Target, the YgiT-type zinc finger domain protein from the Terrabacteria group: MFRCQKCKKWLKNITTETDVVYDGTIYHATNVPAKICPECGKITIYEIIQERIVQYATQRNVKNIDYAECENEEASASQLIL

Starting antibody Fv, with heavy (HC) and light (LC) chains each numbered sequentially: VH: EVQLVESGGGLVQPGGSLRLSCAASEFTISKYGMSWVRQAPGKGLEWVSVIRKDGSTNYADSVKGRFTISRDNSKNTLYLQMNSLRAEDTGVYYCARVLDNIFNYWGQGTLVTVSS VL: DIQMTQSPSSLSASVGDRVTITCQASQDISSALNWYQQKPGKAPKLLIFDAALLMTGVPSRFSASGSGTDFTFTISSLQPEDIATYYCHQNDSLPWTFGQGTRLEIK

The two are predicted to dock like this:
């Protein structure tokens, strides 16, 4: 949802840090796109992005990633390899 | 890799019934929403129905009362029961995985033709 | 119901051209706008969600922007494999609706 359920305000785009648990393992990501309610401060992260955090971390065999850097690496690889 | 494979399409007369199946692999369907989206020949995409993680469902007005979305979690399979079929139901029916109310993976589609 | 209107309905461009497709919602949907690519004979594929965020593996020549009612999808340098029909899709409110599509061809 793109409005806060409680405050009915439009959510704002931010970057944040988050942990995602997958198959008993905790993965940490920085520079993650998220939504914040400007009134109550609740932060929501798309499940698509949470899945991608796990994909990026597992592909690199690490538990900590910079999400924005992983996005940039994927974009560069797609441009060069094809 | 996530795969969705639809089946059960075919030729049926108006007023008839069909049941579409969508077998999912490489993920557990009960952990996601699942949806049907159709495309009439030469036309655009039209959302048909969704079943959410909690089992709640919604339908497009054009199919309410005639179509029923369901799933069998033990078989990892999504279904669409289509009753009282009409010519305007003709099209390719895609199974899609839903995350954040977005269709992030799609099957190949199965063709339904409703014709006398 | 929210109507999604795409422009143009079809277009023809040369390899290397910049291509722009627009999508207009009949009401404010904030950033609840997604873009799909459907190659001939294939299922749609999600390229962009939340108005501007690229799916993993989508080439950087694809981009999009917009908020509210007006949205833009751009291919910065058209490639032969980009031949497809492109759809915008709103996920703000049920029923979820698609634009009518834009068919892109190579000259």
């Amino acid at each position: 949802m793109f409005r806060c359920q409680k405050c009915k305000k439009w959510l704002k785009n931010i970057t944040t840090e988050t942990d995602v648990v997958y198959d008993g393992t905790i993965y940490h990501a920085t520079n993650v796109p998220a939504k914040i309610c400007p009134e109550c401060g609740k932060i929501t992260i798309y499940e698509i992005i949470q899945e991608r955090i796990v994909q990026y971390a597992t592909q690199r065999n690490v538990k900590n990633i910079d999400y924005a850097e992983c996005e940039n690496e994927e974009a560069s690889a797609s441009q060069l390899i094809l | 890799e996530v795969q969705l494979v639809e089946s059960g399409g075919g030729l049926v007369q108006p007023g008839g019934s069909l049941r579409l199946s969508c077998a999912a692999s490489e993920f557990t369907i009960s952990k996601y929403g699942m949806s049907w989206v159709r495309q009439a020949p030469g036309k655009g995409l039209e959302w048909v129905s969704v079943i959410r993680k909690d089992g709640s469902t919604n339908y497009a007005d054009s199919v309410k009362g005639r179509f029923t979305i369901s799933r069998d979690n033990s078989k990892n399979t999504l279904y669409l029961q289509m009753n009282s079929l009409r010519a305007e139901d003709t099209g390719v029916y895609y199974c899609a995985r839903v995350l954040d109310n977005i269709f992030n993976y799609w099957g190949q589609g199965t063709l339904v033709t409703v014709s006398s | 119901d929210i109507q999604m209107t795409q422009s143009p309905s079809s277009l023809s461009a040369s390899v290397g051209d910049r291509v722009t497709i627009t999508c207009q919602a009949s009401q404010d949907i904030s950033s609840a706008l997604n873009w799909y690519q459907q190659k001939p004979g294939k299922a749609p594929k999600l390229l962009i969600f939340d108005a501007a965020l690229l799916m993993t593996g989508v080439p950087s020549r694809f981009s999009a922007s917009g908020s509210g009612t007006d949205f833009t999808f751009t291919i910065s340098s058209l490639q032969p494999e980009d031949i497809a029909t492109y759809y915008c899709h709103q996920n703000d409110s049920l029923p979820w609706t698609f634009g009518q599509g834009t068919r892109l061809e190579i000259k």

All structures and binding outcomes here are computed predictions, not measurements.

## Step 1

Were the binder to carry LC T56R and LC S93G, how would it fare relative to the starting sequence?

Prediction: Likely better, so it becomes the parent sequence. In CDR-L2, T56 only hydrogen-bonds to target R52. The longer arginine lies against target R52 and Y56, hydrogen-bonds to Q55 and Q59, and forms a salt bridge with E74. LC 93 has no stable contact either way, so arginine's reach and charge offer a plausible explanation, though neither change is tested alone.

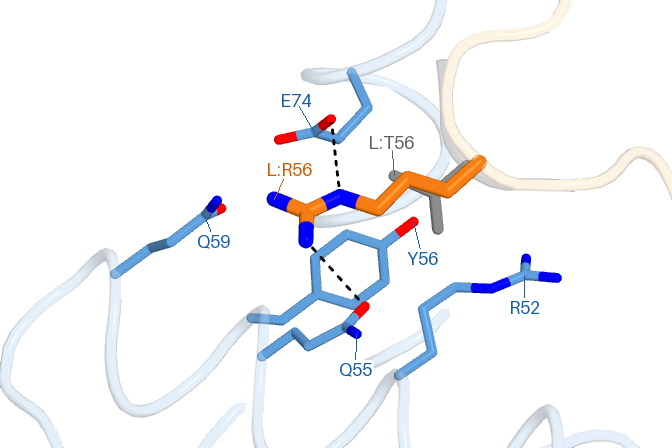
LC T56R, old side chain gray and new orange, with target R52, Q55, Y56, Q59 and E74 in blue. These views use one predicted model apiece and draw its polar contacts as dashes; the discussion ignores those that don't recur across predictions.

## Step 2

With HC D100I and LC D50G, does the binder still hold onto the target as well as before?

Prediction: No, far less well. In the parent sequence, HC D100 hydrogen-bonds to the backbone of target E47 and I48, while LC D50 pairs with target K35 and hydrogen-bonds to Y46. Neither replacement has a side chain capable of these bonds, which may be why the variant cannot be placed reliably.

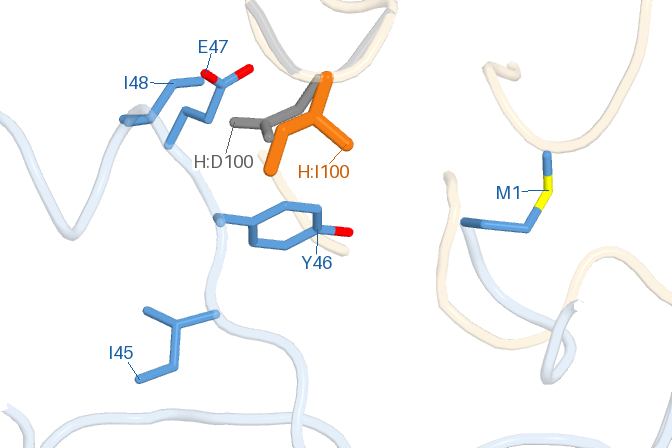
HC D100I overlaid on the parent's pose, near target Y46, E47 and I48.

## Step 3

What do HC D100V and LC R56D do to affinity for the target?

Prediction: They lower it sharply, and no dependable binding mode emerges. Valine cannot supply the hydrogen bonds of HC D100, and aspartate at LC 56 would put a negative charge where arginine pairs with target E74. Either could contribute.

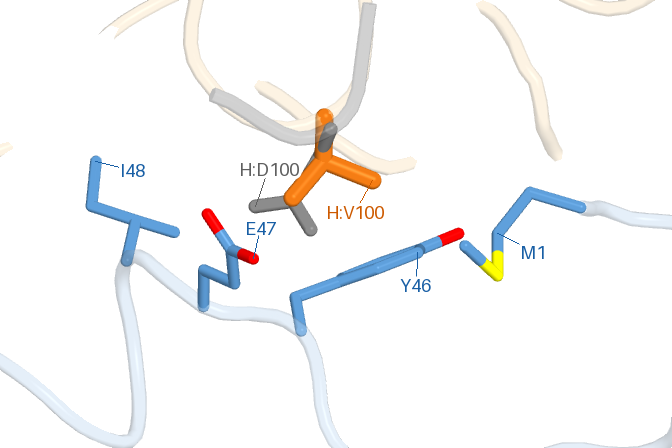
HC D100V beside target M1, Y46, E47 and I48.

## Step 4

How would you describe the impact of LC S31G and LC A32G on binding?

Prediction: Negative, most likely. In CDR-L1, S31 hydrogen-bonds to target K35 and A32 rests against target F2, whereas neither glycine keeps a lasting contact. These small side chains seem to do useful work, and adjacent glycines may also loosen the loop.

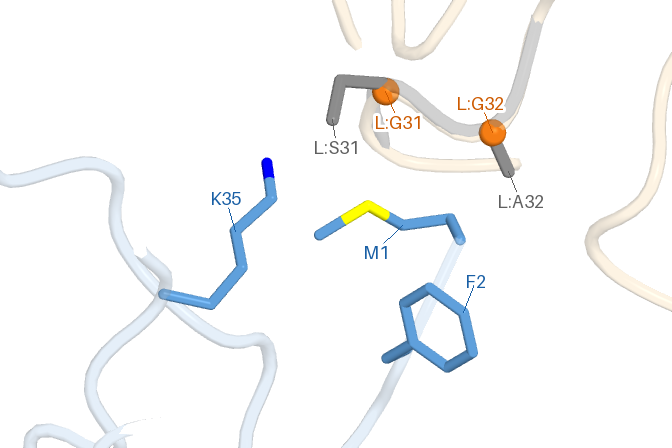
LC S31G and A32G with target M1, F2 and K35.

## Step 5

Where does the variant with LC D28N and LC L54P land relative to the parent sequence?

Prediction: Above it, and both changes are kept. The contacts do not show why. LC 28 goes from packing against target W10 to grazing it, LC 54 retains its backbone hydrogen bond to target R52, and LC R56 now sits near the like-charged target R60. Proline might steady CDR-L2, but its effect is not isolated.

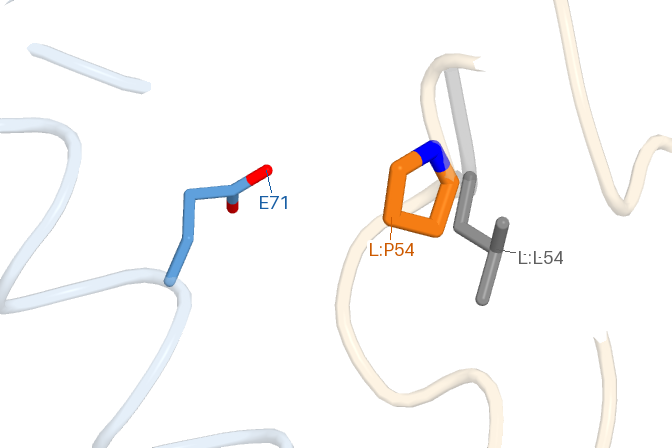
LC L54P near target E71.

## Step 6

Imagine a binder that differs from the parent sequence only by LC D50G and LC R56L. How would its affinity compare?

Prediction: Much lower. LC G50 gives up the salt bridge to target K35 and scarcely reaches Y46. LC L56 still touches target Y56 and E74, but without arginine's hydrogen bonds or salt bridge. Added packing, by LC N28 on target W10 and LC L53 on target Y46, apparently cannot replace these polar links.

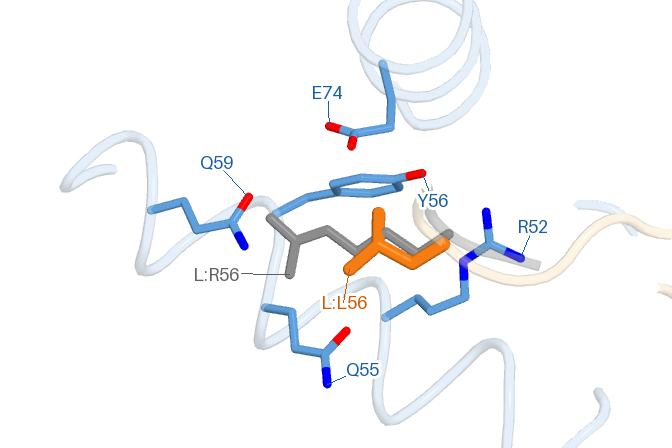
LC R56L among target R52, Q55, Y56, Q59 and E74.

## Step 7

Were the binder to carry HC D100P and LC R56D, how would it fare relative to the parent sequence?

Prediction: Likely far worse, with no trustworthy placement on the target. Proline lacks the carboxylate that HC D100 offers the target backbone and may distort CDR-H3. LC D56 is probably too short to reproduce arginine's contacts and could repel target E74.

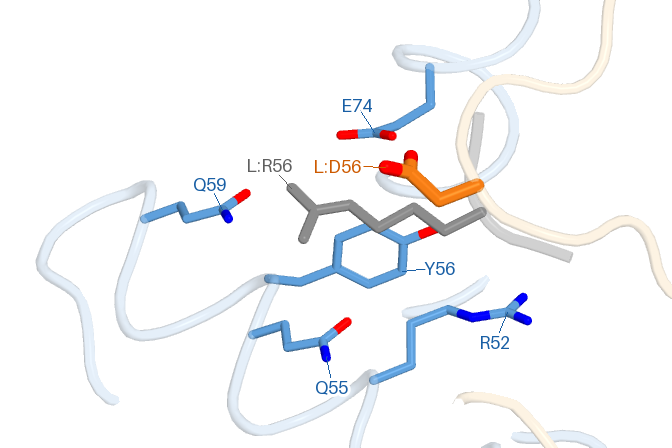
LC R56D overlaid on the parent's pose, with target R52, Q55, Y56, Q59 and E74.

## Step 8

With LC S31R and LC P54L, does the binder hold onto the target as well as before?

Prediction: No, it holds on less well. LC R31 replaces a hydrogen bond to target K35 with a nearby positive charge, suggesting repulsion. LC L54 keeps the backbone bond to target R52, while LC R56 loses its packing against target Y56 and its proximity to R60. Each change's share is unclear.

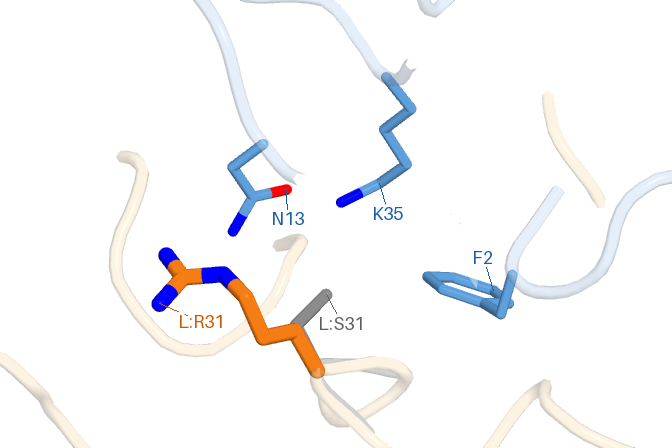
LC S31R beside target F2, N13 and K35.

## Step 9

What do HC L99Y and LC S30V do to affinity?

Prediction: They lower it greatly. In the parent sequence, HC L99 fits against target E47, I48 and E51, and LC S30 touches target W10. Tyrosine may be too bulky for that helical surface, but the variant's structure is too uncertain to blame either change.

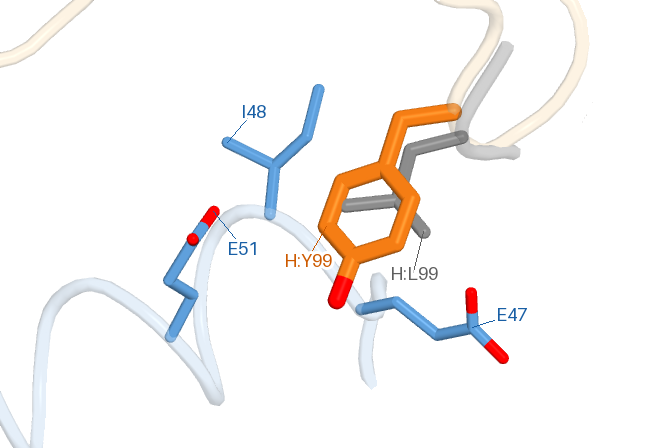
HC L99Y with target E47, I48 and E51.

## Step 10

How would you describe the impact of HC D100W and LC D50V on binding?

Prediction: Strongly negative, most likely, and no convincing complex forms. The two aspartates replaced in step 2 again give way to side chains with no carboxylate. Hydrophobic bulk appears a poor substitute for their bonds to target K35, Y46 and the backbone of E47 and I48.

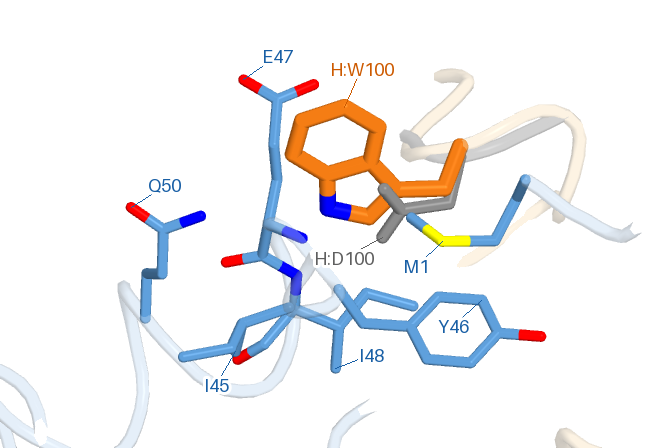
HC D100W overlaid on the parent's pose, near target Y46, E47, I48 and Q50.

## Step 11

Where does the variant with HC N104P and LC S30F land relative to the parent sequence?

Prediction: Below it, despite new contacts. LC F30 reaches target R3 as well as W10, LC S67 meets W10, and LC D92 gains packing on target F2 and a salt bridge to R3. However, HC 104 loses its faint contact with target I48 and E51, and HC Y32 loses its hydrogen bond to E51. Proline may disturb CDR-H3 enough to outweigh the gains.

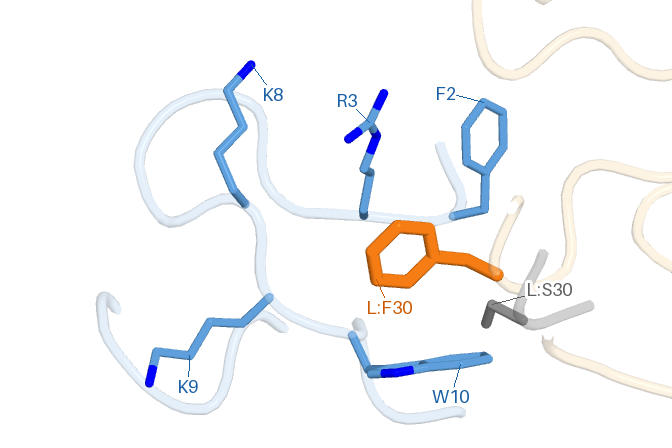
LC S30F near target F2, R3 and W10.

## Step 12

Imagine changing the parent sequence only by LC N91L and LC D92L. How would affinity compare?

Prediction: Higher, making this the new parent sequence. In CDR-L3, L92 settles against target F2 and W10, which aspartate only brushes, while L91 largely loses asparagine's contact with F2. A nonpolar side chain plausibly suits these aromatic rings better than a charge. The gain comes even though HC Y32 and R97 lose their bonds to target E51, and HC K53 its salt bridge to target E47.

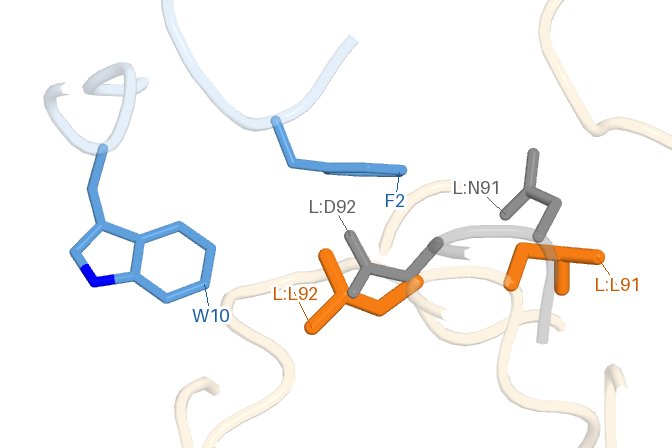
LC N91L and D92L with target F2 and W10.

## Step 13

Were the binder to carry HC D100W and LC P54Y, how would it fare relative to the parent sequence?

Prediction: Likely far worse. HC W100 spreads over target M1, T44 and Y46 but forfeits the hydrogen bond to the E47 backbone. LC Y54 keeps its backbone bond to target R52, though LC R56 slips off target Y56. New contacts from LC S31 to target N13 and LC L53 to target Y46 apparently do not compensate.

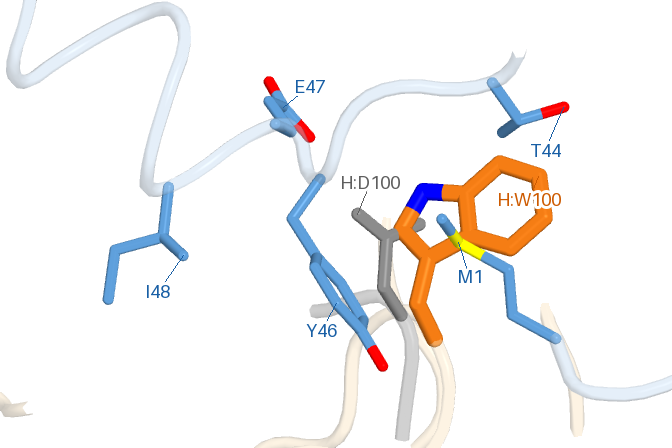
HC D100W among target M1, T44, Y46, E47 and I48.

## Step 14

With HC I102F and LC L92F, does the binder hold onto the target as well as before?

Prediction: No, less well, and the contacts give no clear reason. HC F102 touches target I48 in addition to Y46, and LC F92 keeps target F2 and W10. HC contacts with target E47 and E51 return, while LC F49 loses target Y46. The larger, stiffer rings may simply fit less comfortably.

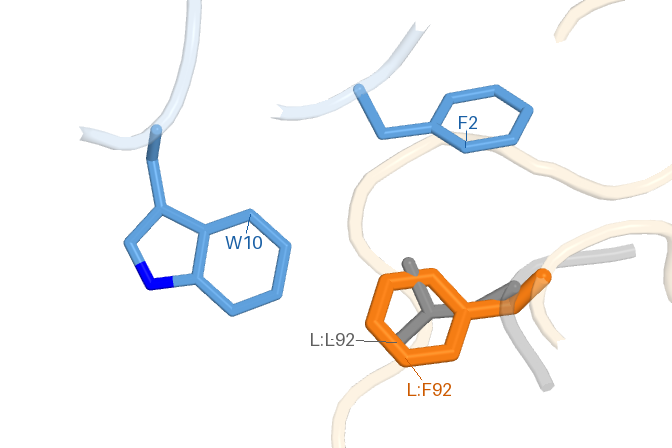
LC L92F beside target F2 and W10.

## Step 15

What do LC N28Y and LC L91N do to affinity?

Prediction: They raise it, and both enter the parent sequence. LC Y28 packs against target W10, which asparagine only skims, and the restored LC N91 regains target F2. HC Y32 recovers its bond to target E51, HC K53 its salt bridge to E47, and HC D100 its packing there. Tyrosine's broad ring probably suits tryptophan, though the reversion may matter too.

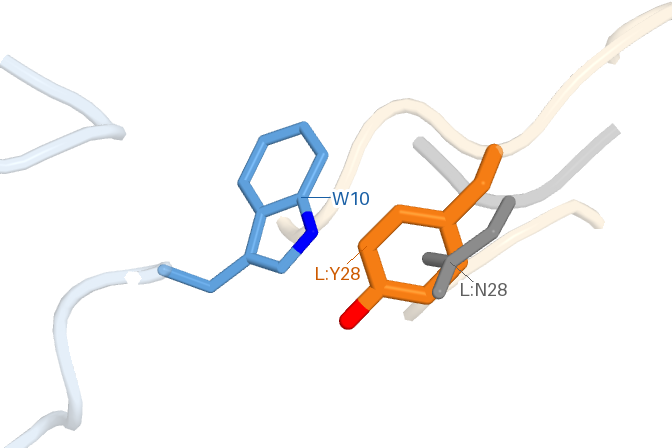
LC N28Y next to target W10.

## Step 16

How would you describe the impact of LC D50V and LC R56Y on binding?

Prediction: Strongly negative, most likely. LC V50 still touches target Y46 but bonds to neither it nor K35. LC Y56 retains target R52 and Q59 but loses arginine's other partners, including E74. LC P54 trades its backbone bond to target R52 for packing on E71, and LC F49 leaves target Y46. Losing both salt bridges is a plausible cause.

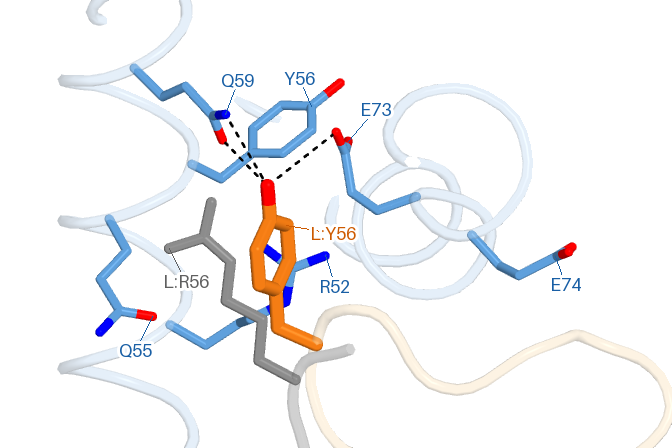
LC R56Y with target R52, Q55, Y56, Q59 and E74.

## What the predictions favor

The best design comes from step 15 and is predicted to bind far better than the start, with a confidently modelled interface. It carries LC D28Y, L54P, T56R, D92L and S93G, with HC unchanged.

Final sequence: VH: EVQLVESGGGLVQPGGSLRLSCAASEFTISKYGMSWVRQAPGKGLEWVSVIRKDGSTNYADSVKGRFTISRDNSKNTLYLQMNSLRAEDTGVYYCARVLDNIFNYWGQGTLVTVSS VL: DIQMTQSPSSLSASVGDRVTITCQASQYISSALNWYQQKPGKAPKLLIFDAALPMRGVPSRFSASGSGTDFTFTISSLQPEDIATYYCHQNLGLPWTFGQGTRLEIK

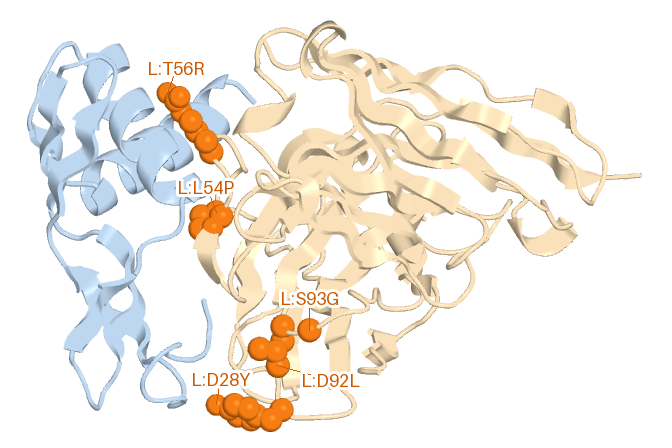
The final complex, target pale blue and binder pale orange, with side chains that differ from the start as orange spheres.

The predictions favor three polar anchors: aspartate at HC 100 for the backbone of target E47 and I48, aspartate at LC 50 for target K35 and Y46, and arginine at LC 56 for target Q55, Q59 and E74. Every variant replacing one fares far worse, although changes always come in pairs, so individual roles remain inferences.

Around these anchors, they favor well-fitted nonpolar surfaces. LC Y28 and L92, alongside LC A32 and N91, cover the aromatic patch of target F2 and W10. HC L99 and I102 join LC F49 and M55 around target I48. A small polar residue at LC 31 appears to suit target K35, and LC P54 is worth keeping, though its role is uncertain.

The modelled outcomes argue against trading the anchors for hydrophobic residues, placing like charges by target K35 or E74, stripping LC 31 and 32 to glycine, or putting proline or larger aromatics at the tested CDR-H3 positions. Extra contacts alone do not ensure better predicted binding.